# Side-chain replacements in a nanobody designed against Rpo11

A surface on which hydrocarbon side chains lie among charged ones poses a chemical problem: a binder must cover the nonpolar atoms without leaving nearby charges stripped of both water and partners. The site considered here, on the DNA-directed RNA polymerase subunit Rpo11 from Thermoplasmata, has this mixed character and spans a helix and neighbouring strands. All structures and binding effects described below are computed rather than measured, and may be mistaken.

Target sequence: MEIRKIKSTSNQLELEITGEDETLLNPITRVLLRYDDVEYASIIVDHPTSDKRRLYIRMKKGSSRDPITALEEAIKEARGELEDFREQFQKNKTA

Starting nanobody sequence: DVQLQASGGGSVQAGGSLRLSCVASQNISRFISMGWYRQVPGSQRERVALILGNFLDYAGSVEGRFTISRDNAKNSIYLQMNNLKPEDSAVYYCRALDPGEYWGQGTQVTVSS

In silico complex, binder last:
């Protein structure tokens, strides 16, 4: 996975991500959109056969967090959700 | 359980350079992010530099002067600080996120004019 900065301001972040697709990136975007201080977040696919994706994040005006902090927290939550799913699947197998 | 050990602080005159090191007790390639933060007395810690995957980001006040780097084989990150200014004087902390948040002990950087 390679990440290149396209745009970074106090309230906007746009990254080009190489080597990942929507399957791994969609949970992160879903978490971001649940945050009260996030105005918009999306994964943009310019070329469907490419392994490049663009991640765009815009914070609401007045947010106390910058987009990088929000992204870090979203990645953390998305990883936690996947671990919780795995644990529940294992418990159902042994129940 | 992650332990972070920061080192390399010291006293230097304005225009000088220092290199900070942070060694982790575990494989750093698994962390969501690692970075350097700094704090002056009476203020909150501020993010100075960040590694997120292979994405690097810097505070505007240090961009072009500081360089964060990673050596996965040594489980370490570094902060090369060039053209130091008195306003860079602070306690510097390394931080890792996985999924818990871990902080190293601070290392003092003092820049005299």
């Amino acid at each position: 996975m390679e990440i290149r900065k396209i745009k970074s301001t106090s309230n906007q972040l746009e990254l080009e991500i190489t080597g990942e697709d929507e399957t791994l990136l969609n949970p992160i975007t879903r978490v971001l959109l649940r945050y009260d201080d996030v105005e918009y977040a999306s994964i943009i696919v310019d070329h469907p056969t490419s392994d490049k994706r663009r991640l765009y994040i815009r914070m609401k005006k007045g947010s106390s967090r910058d987009p990088i902090t929000a992204l870090e927290e979203a990645i953390k939550e998305a990883r936690g959700e996947l671990e919780d799913f795995r644990e529940q699947f294992q418990k159902n197998k042994t129940a | 359980d992650v332990q972070l050990q920061a080192s390399g602080g010291g006293s230097v005159q304005a225009g000088g350079s220092l290199r900070l090191s942070c060694v982790a007790s575990q494989n750093i390639s698994r962390f969501i992010s690692m970075g350097w933060y700094r704090q002056v007395p009476g203020s909150q810690r501020e993010r100075v530099a960040l590694i997120l995957g292979n994405f690097l980001d810097y505070a505007g006040s240090v961009e072009g002067r500081f360089t964060i780097s990673r050596d996965n084989a040594k489980n370490s990150i570094y902060l090369q600080m060039n053209n130091l200014k008195p306003e860079d004087s602070a306690v510097y902390y390394c931080r890792a996120l996985d999924p818990g948040e871990y902080w190293g002990q601070g290392t003092q950087v003092t820049v005299s004019s």

Residues are numbered sequentially along each chain, not by an antibody scheme. Each round modifies the best design so far, called the incumbent, and is compared with it.

## Round 1: p.Arg95Asn

In CDR3, p.Arg95Asn is predicted to destabilize the complex. Arg95 forms a salt bridge with target Glu72, whereas the shorter, neutral asparagine makes no steady contact. The binder shifts: its Tyr37 and Arg47 engage Glu72, but Ser33 loses its hydrogen bond to that residue, and Ile32 exchanges target Lys76 and Arg79 for Met1. The new contacts apparently fail to compensate, and the starting design remains the incumbent.

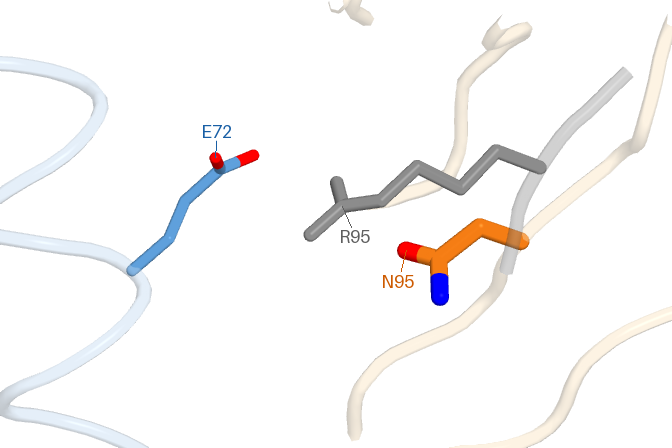
The p.Arg95Asn replacement beside target Glu72, with the old side chain in gray, the new one in orange and the target in blue. These views use one predicted model apiece and draw its polar contacts as dashes; only those that persist from model to model count as bonds in the text.

## Round 2: p.Met34Leu and p.Asp57Ala

Together, p.Met34Leu in CDR1 and p.Asp57Ala in CDR2 lower the predicted stability of the complex. Met34 has no steady target contact, while Asp57 pairs with target Lys5 and rests against Ile68. Alanine offers neither charge nor much surface, but the variant cannot be placed reliably, and either replacement could be responsible. Both are discarded.

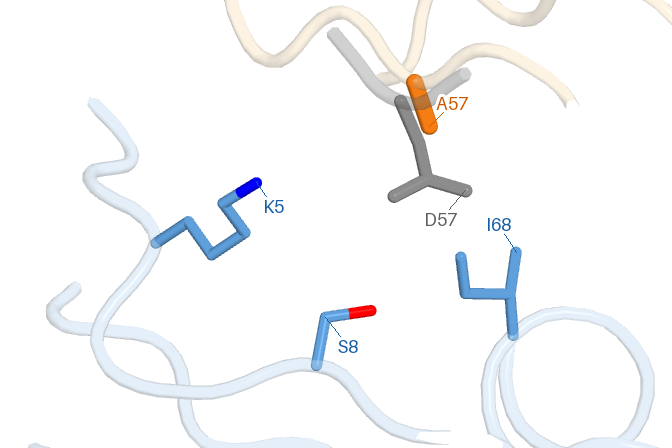
The p.Asp57Ala replacement with target Lys5, Ser8 and Ile68.

## Round 3: p.Ser33Ala, p.Leu52Met and p.Leu97Val

Severe destabilization is predicted for p.Ser33Ala, p.Leu52Met and p.Leu97Val, one in each CDR. In the incumbent, Ser33 hydrogen-bonds to target Glu72, Leu97 lies against the same glutamate, and Leu52 meets Leu71 and Ile75. Losing the hydroxyl and shortening Leu97 could both deprive Glu72 of partners, although no dependable binding geometry emerges to confirm this. None is kept.

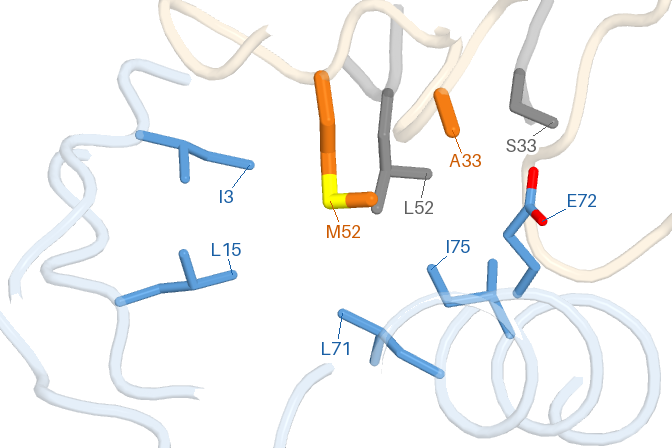
The p.Leu52Met and p.Ser33Ala replacements near target Leu71, Glu72 and Ile75.

## Round 4: p.Leu50Tyr and p.Phe55Ile

The CDR2 pair p.Leu50Tyr and p.Phe55Ile is predicted to destabilize the complex greatly. Leu50 only grazes target Ile68 and Glu72, while Phe55 covers a largely nonpolar patch formed by Ile3, Lys5, Leu15 and Ile68. Tyrosine may crowd the helix, or β-branched isoleucine may fit the patch poorly. The variant's placement is too uncertain to decide, and the incumbent stands.

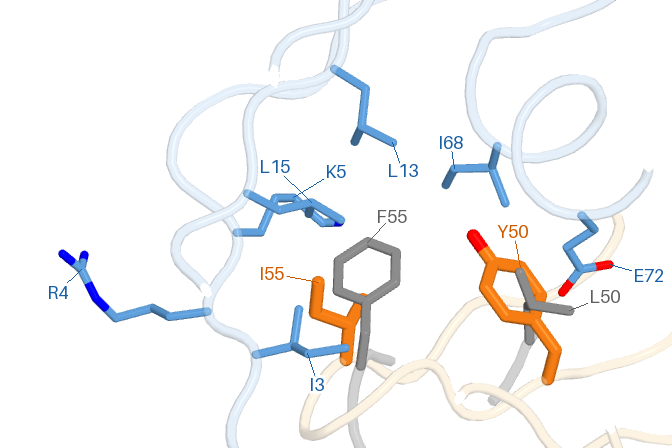
The p.Phe55Ile and p.Leu50Tyr replacements with target Ile3, Lys5, Leu15, Ile68 and Glu72.

## Round 5: p.Ile32Asn

On its own, p.Ile32Asn in CDR1 causes a large predicted loss of stability. Ile32 lies against Ile75, Lys76 and Arg79 of the target helix, and the variant has no convincing orientation on the target. Lysine and arginine have long hydrocarbon stems, so this surface probably suits a nonpolar partner better than an amide that is costly to dehydrate. Isoleucine stays.

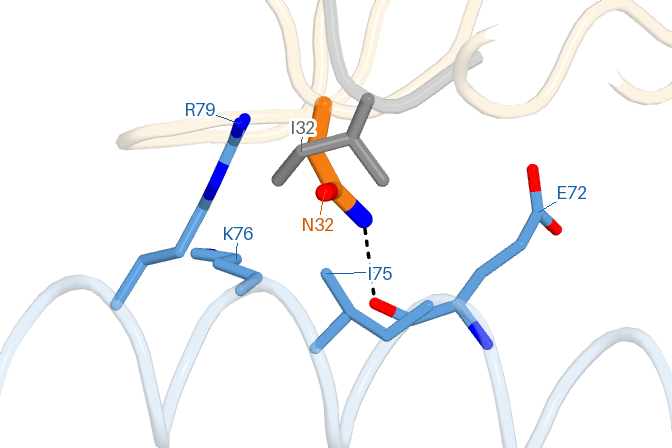
The p.Ile32Asn replacement facing target Ile75, Lys76 and Arg79.

## Round 6: p.Arg30Ser and p.Gly53Ser

Introducing p.Arg30Ser in CDR1 and p.Gly53Ser in CDR2 is predicted to stabilize the complex. Arg30 only brushes target Arg79, and Gly53 scarcely reaches Ile3. Afterwards, Ser30 makes a backbone hydrogen bond to Arg79 and Ser53 bonds to the backbone of target Met1, although binder Leu52 loses contact with Leu71. The new bonds, and perhaps relief of repulsion between two arginines, plausibly account for the gain, which cannot be assigned to either serine alone. This variant becomes the incumbent.

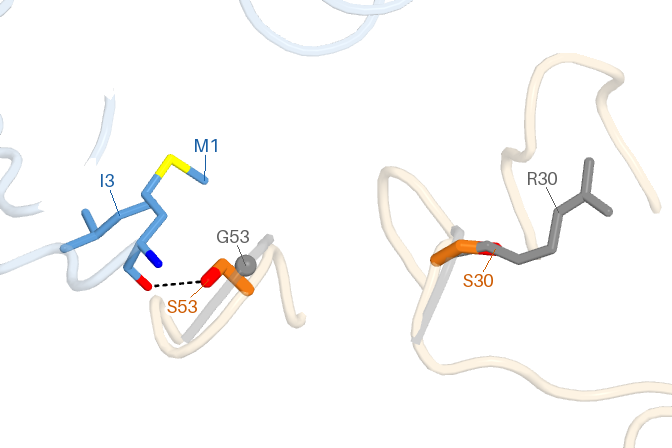
The p.Gly53Ser and p.Arg30Ser replacements, with target Met1 and Ile3.

## Round 7: p.Phe55Trp

With p.Phe55Trp, the predicted stability is essentially unchanged. Tryptophan touches the same target residues as phenylalanine: Ile3, Lys5, Leu15 and Ile68. The patch seems to accommodate the larger ring without rewarding it, and the incumbent retains Phe55.

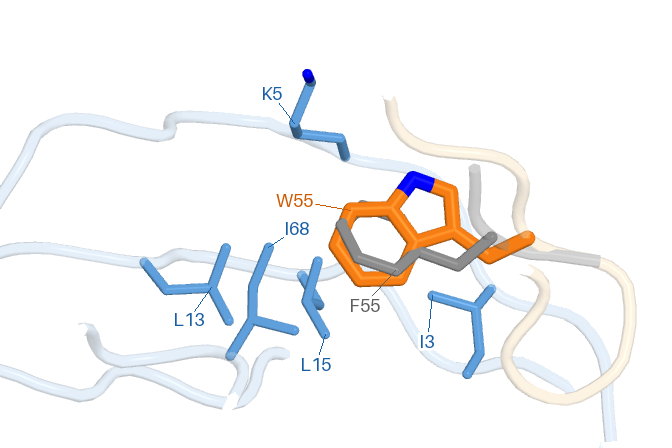
The p.Phe55Trp replacement among target Ile3, Lys5, Leu13, Leu15 and Ile68.

## Round 8: p.Ser33Tyr, p.Asn54Lys and p.Asp57Val

The combination of p.Ser33Tyr, p.Asn54Lys and p.Asp57Val is predicted to destabilize the complex sharply. All three original residues make polar contacts with the target: Ser33 with Glu72, Asp57 with Lys5, and Asn54, in CDR2, with Glu2 and the backbone of Ile3. Tyrosine and lysine may be too long to reproduce these close bonds, and valine cannot form a salt bridge. No reliable arrangement is found, so the cause stays unresolved and the set is dropped.

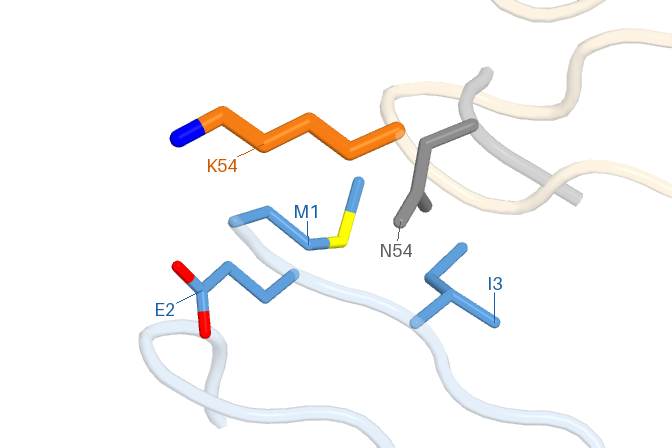
The p.Asn54Lys replacement beside target Met1, Glu2 and Ile3.

## Round 9: p.Phe55Ser, p.Leu56Tyr and p.Pro99Val

Predicted stability falls steeply with p.Phe55Ser and p.Leu56Tyr in CDR2 and p.Pro99Val in CDR3. Ser55 trades the ring's packing for a hydrogen bond to the backbone of target Ile3. Tyr56 makes a backbone bond to Lys5, which leucine hardly reached, and Val99 loosens proline's contact with Lys76.

Elsewhere, binder Leu50 and Leu97 gain packing on the helix, but the Ser30–Arg79, Leu52–Ile75 and Asn54–Glu2 bonds or packing contacts are lost. Uncovering the nonpolar patch is a likely cost, though it is not isolated here. The incumbent is unchanged.

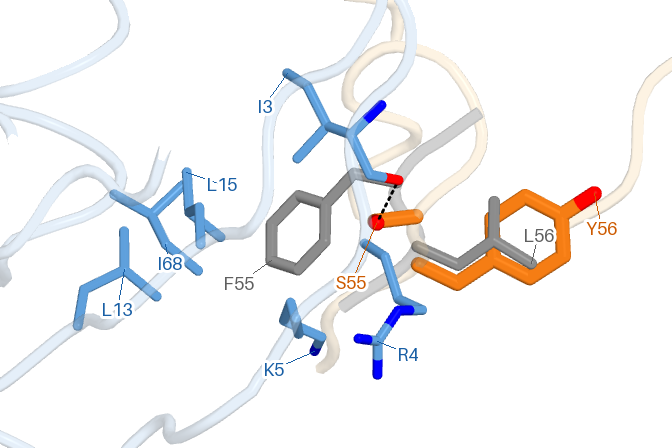
The p.Phe55Ser and p.Leu56Tyr replacements with target Ile3, Lys5, Leu15 and Ile68.

## Round 10: p.Phe55Trp, p.Pro99Lys and p.Gly100Tyr

When p.Phe55Trp accompanies p.Pro99Lys and p.Gly100Tyr in CDR3, the complex is predicted to be stabilized. Trp55 now adds target Leu13 to the patch it covers, while binder Asp57 loses contact with Ile68. Lys99 meets target Lys76 more lightly than proline does, and position 100 has no steady contact before or after. Since tryptophan alone was neutral, the CDR3 replacements probably contribute, but their contacts do not show how. All three enter the incumbent.

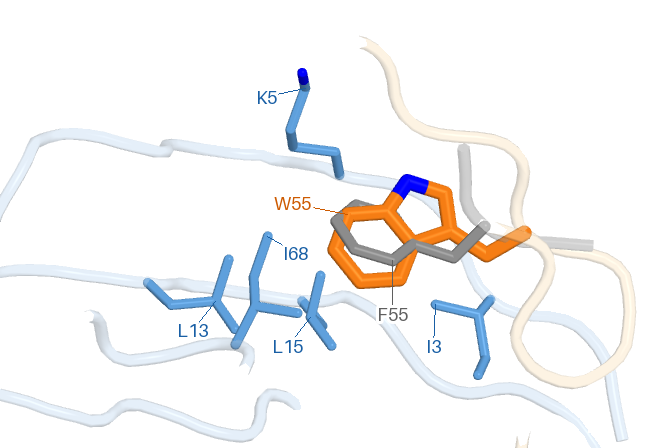
The p.Phe55Trp replacement with target Ile3, Lys5, Leu13, Leu15 and Ile68.

## Round 11: p.Ser33Lys and p.Ser53Gln

Pairing p.Ser33Lys with p.Ser53Gln is predicted to be strongly destabilizing. The two serines hydrogen-bond to target Glu72 and the Met1 backbone, respectively, and the variant has no trustworthy placement. Lysine complements glutamate in charge, but either longer side chain may overshoot a partner that serine already reaches. Both serines remain.

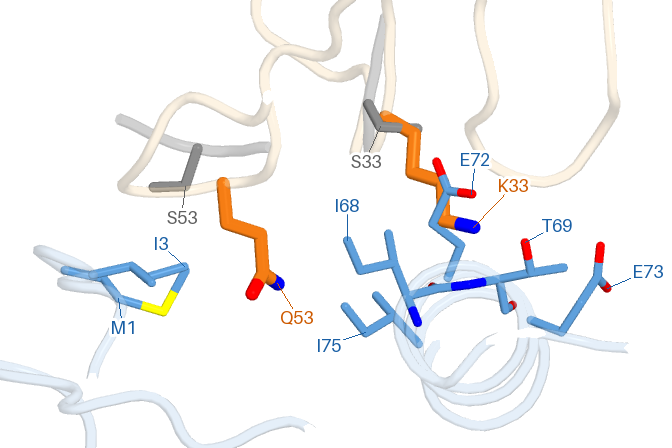
The p.Ser33Lys and p.Ser53Gln replacements, laid onto the earlier design's pose, near target Met1, Ile3 and Glu72.

## Round 12: p.Trp55Leu

The replacement p.Trp55Leu has little predicted effect on stability. Leucine keeps target Ile3, Lys5 and Leu15 but gives up Leu13 and Ile68. Meanwhile, binder Ser33 gains packing against Glu72, Asn54 against Ile3, and Leu56 makes a backbone bond to Lys5. These adjustments may offset the smaller footprint, suggesting that an aromatic ring is not required. Trp55 stays in the incumbent.

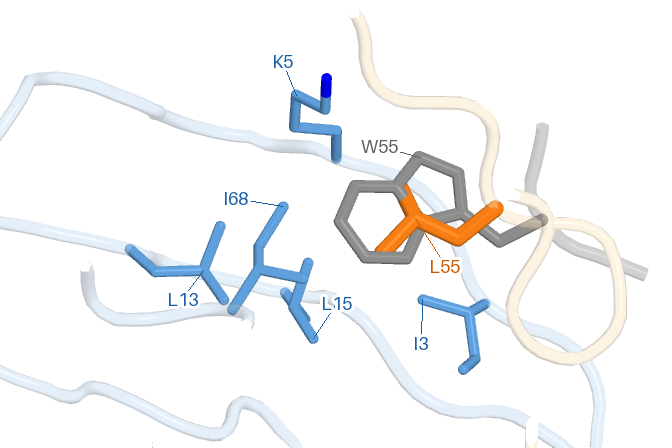
The p.Trp55Leu replacement among target Ile3, Lys5, Leu13, Leu15 and Ile68.

## Round 13: p.Leu52Ile

Predicted stability stays about level after p.Leu52Ile. Leucine rests on target Ile75, whereas its isomer only skims Ile3 and Glu72. That particular packing contact therefore seems to contribute little, and the replacement is not adopted.

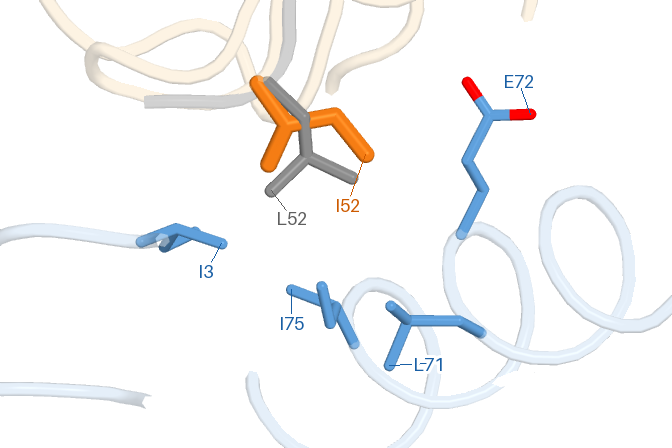
The p.Leu52Ile replacement near target Ile3, Leu71, Glu72 and Ile75.

## Round 14: p.Phe31Val, p.Ser33Asp and p.Asn54Phe

A major destabilization is predicted for p.Phe31Val, p.Ser33Asp and p.Asn54Phe. Phe31, in CDR1, has only slight contact with target Arg79. Aspartate at 33 would bring a negative charge close to Glu72, and phenylalanine at 54 lacks the amide available for bonding to the Ile3 backbone. Both are plausible liabilities, but no well-defined complex results and their effects cannot be separated. None is carried forward.

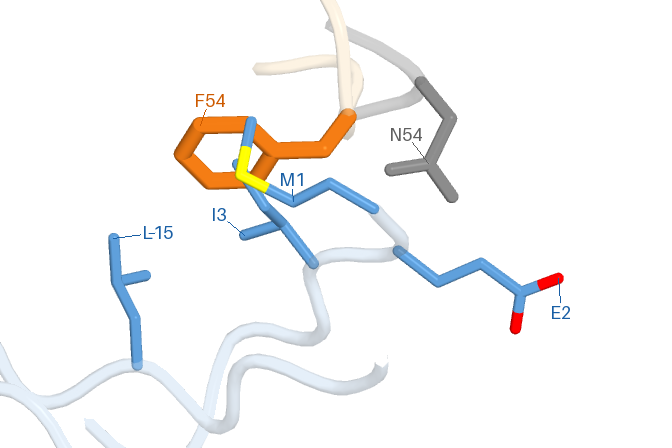
The p.Asn54Phe replacement, laid onto the earlier design's pose, with target Met1, Glu2, Ile3 and Leu15.

## Round 15: p.Ser33Glu

By itself, p.Ser33Glu is predicted to destabilize the complex severely. A hydroxyl bonded to target Glu72 gives way to a carboxylate, and the binder can no longer be positioned with confidence. Repulsion is likely, but charge cannot explain the whole series, since variants carrying alanine, tyrosine or lysine here also fare badly. A need for a small, neutral hydrogen-bond donor fits them all, although only glutamate is tested alone. Ser33 is retained.

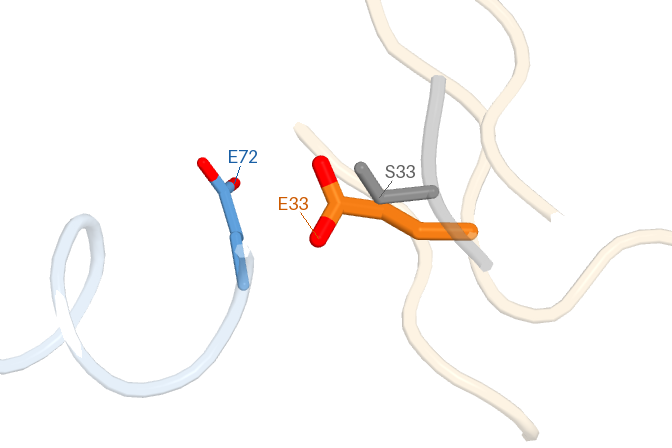
The p.Ser33Glu replacement beside target Glu72.

## Round 16: p.Asp57Ile

The single replacement p.Asp57Ile is predicted to stabilize the complex. It removes the salt bridge with target Lys5 and restores packing against Ile68. An exposed ion pair competes with water, so covering nonpolar surface may be worth more here. The earlier alanine and valine variants do not contradict this, since both carry other replacements, smaller side chains and Phe55 rather than Trp55. This variant becomes the incumbent.

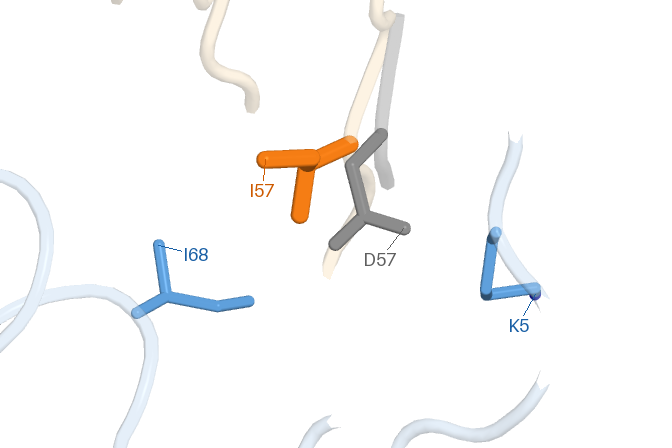
The p.Asp57Ile replacement with target Lys5 and Ile68.

## The resulting design

The best design overall carries p.Arg30Ser, p.Gly53Ser, p.Phe55Trp, p.Asp57Ile, p.Pro99Lys and p.Gly100Tyr. Its complex is predicted to be far more stable than the starting one, and its interface is modelled with confidence.

Final sequence: DVQLQASGGGSVQAGGSLRLSCVASQNISSFISMGWYRQVPGSQRERVALILSNWLIYAGSVEGRFTISRDNAKNSIYLQMNNLKPEDSAVYYCRALDKYEYWGQGTQVTVSS

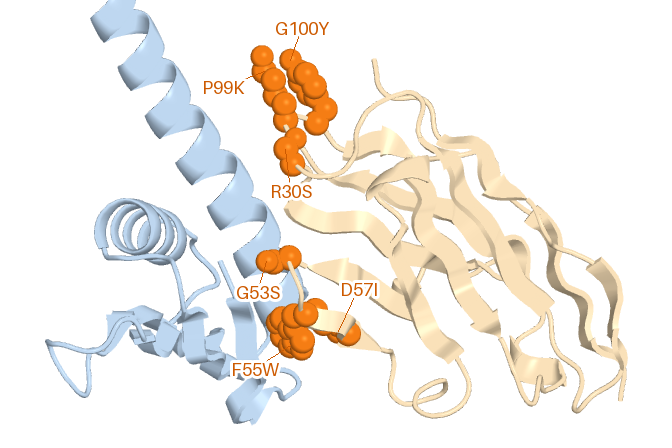
The whole final complex, with the target in pale blue, the binder in pale orange and side chains that differ from the start as orange spheres.

## What the predictions favor at this site

On the target helix, the predictions favor surrounding Glu72 with the small hydroxyl of binder Ser33, the positive charge of Arg95 and the packing of Leu50 and Leu97. Nonpolar Ile32 suits target Ile75, Lys76 and Arg79, and that arginine also engages the backbone of binder Ser30 and the carboxylate of Asp98. Framework Arg47 pairs with target Asp66 and bonds to Thr69, although neither it nor Asp98 is tested by replacement.

Along the target's N-terminal segment, the favored designs use the short polar side chains of Ser53 and Asn54 to meet the backbone at Met1 and Ile3. The patch around target Ile3, Leu15 and Ile68 is best served by a sizeable hydrophobic residue at binder position 55, where tryptophan performs comparably to phenylalanine and to leucine. Beside it, isoleucine at 57 is preferred to the salt-bridging aspartate.

The clearest changes to avoid are asparagine at binder position 32 or 95 and glutamate at 33. On the weaker evidence of combined replacements, the predictions also disfavor other departures from Ser33, longer side chains at 53 or 54, and a small polar residue at 55.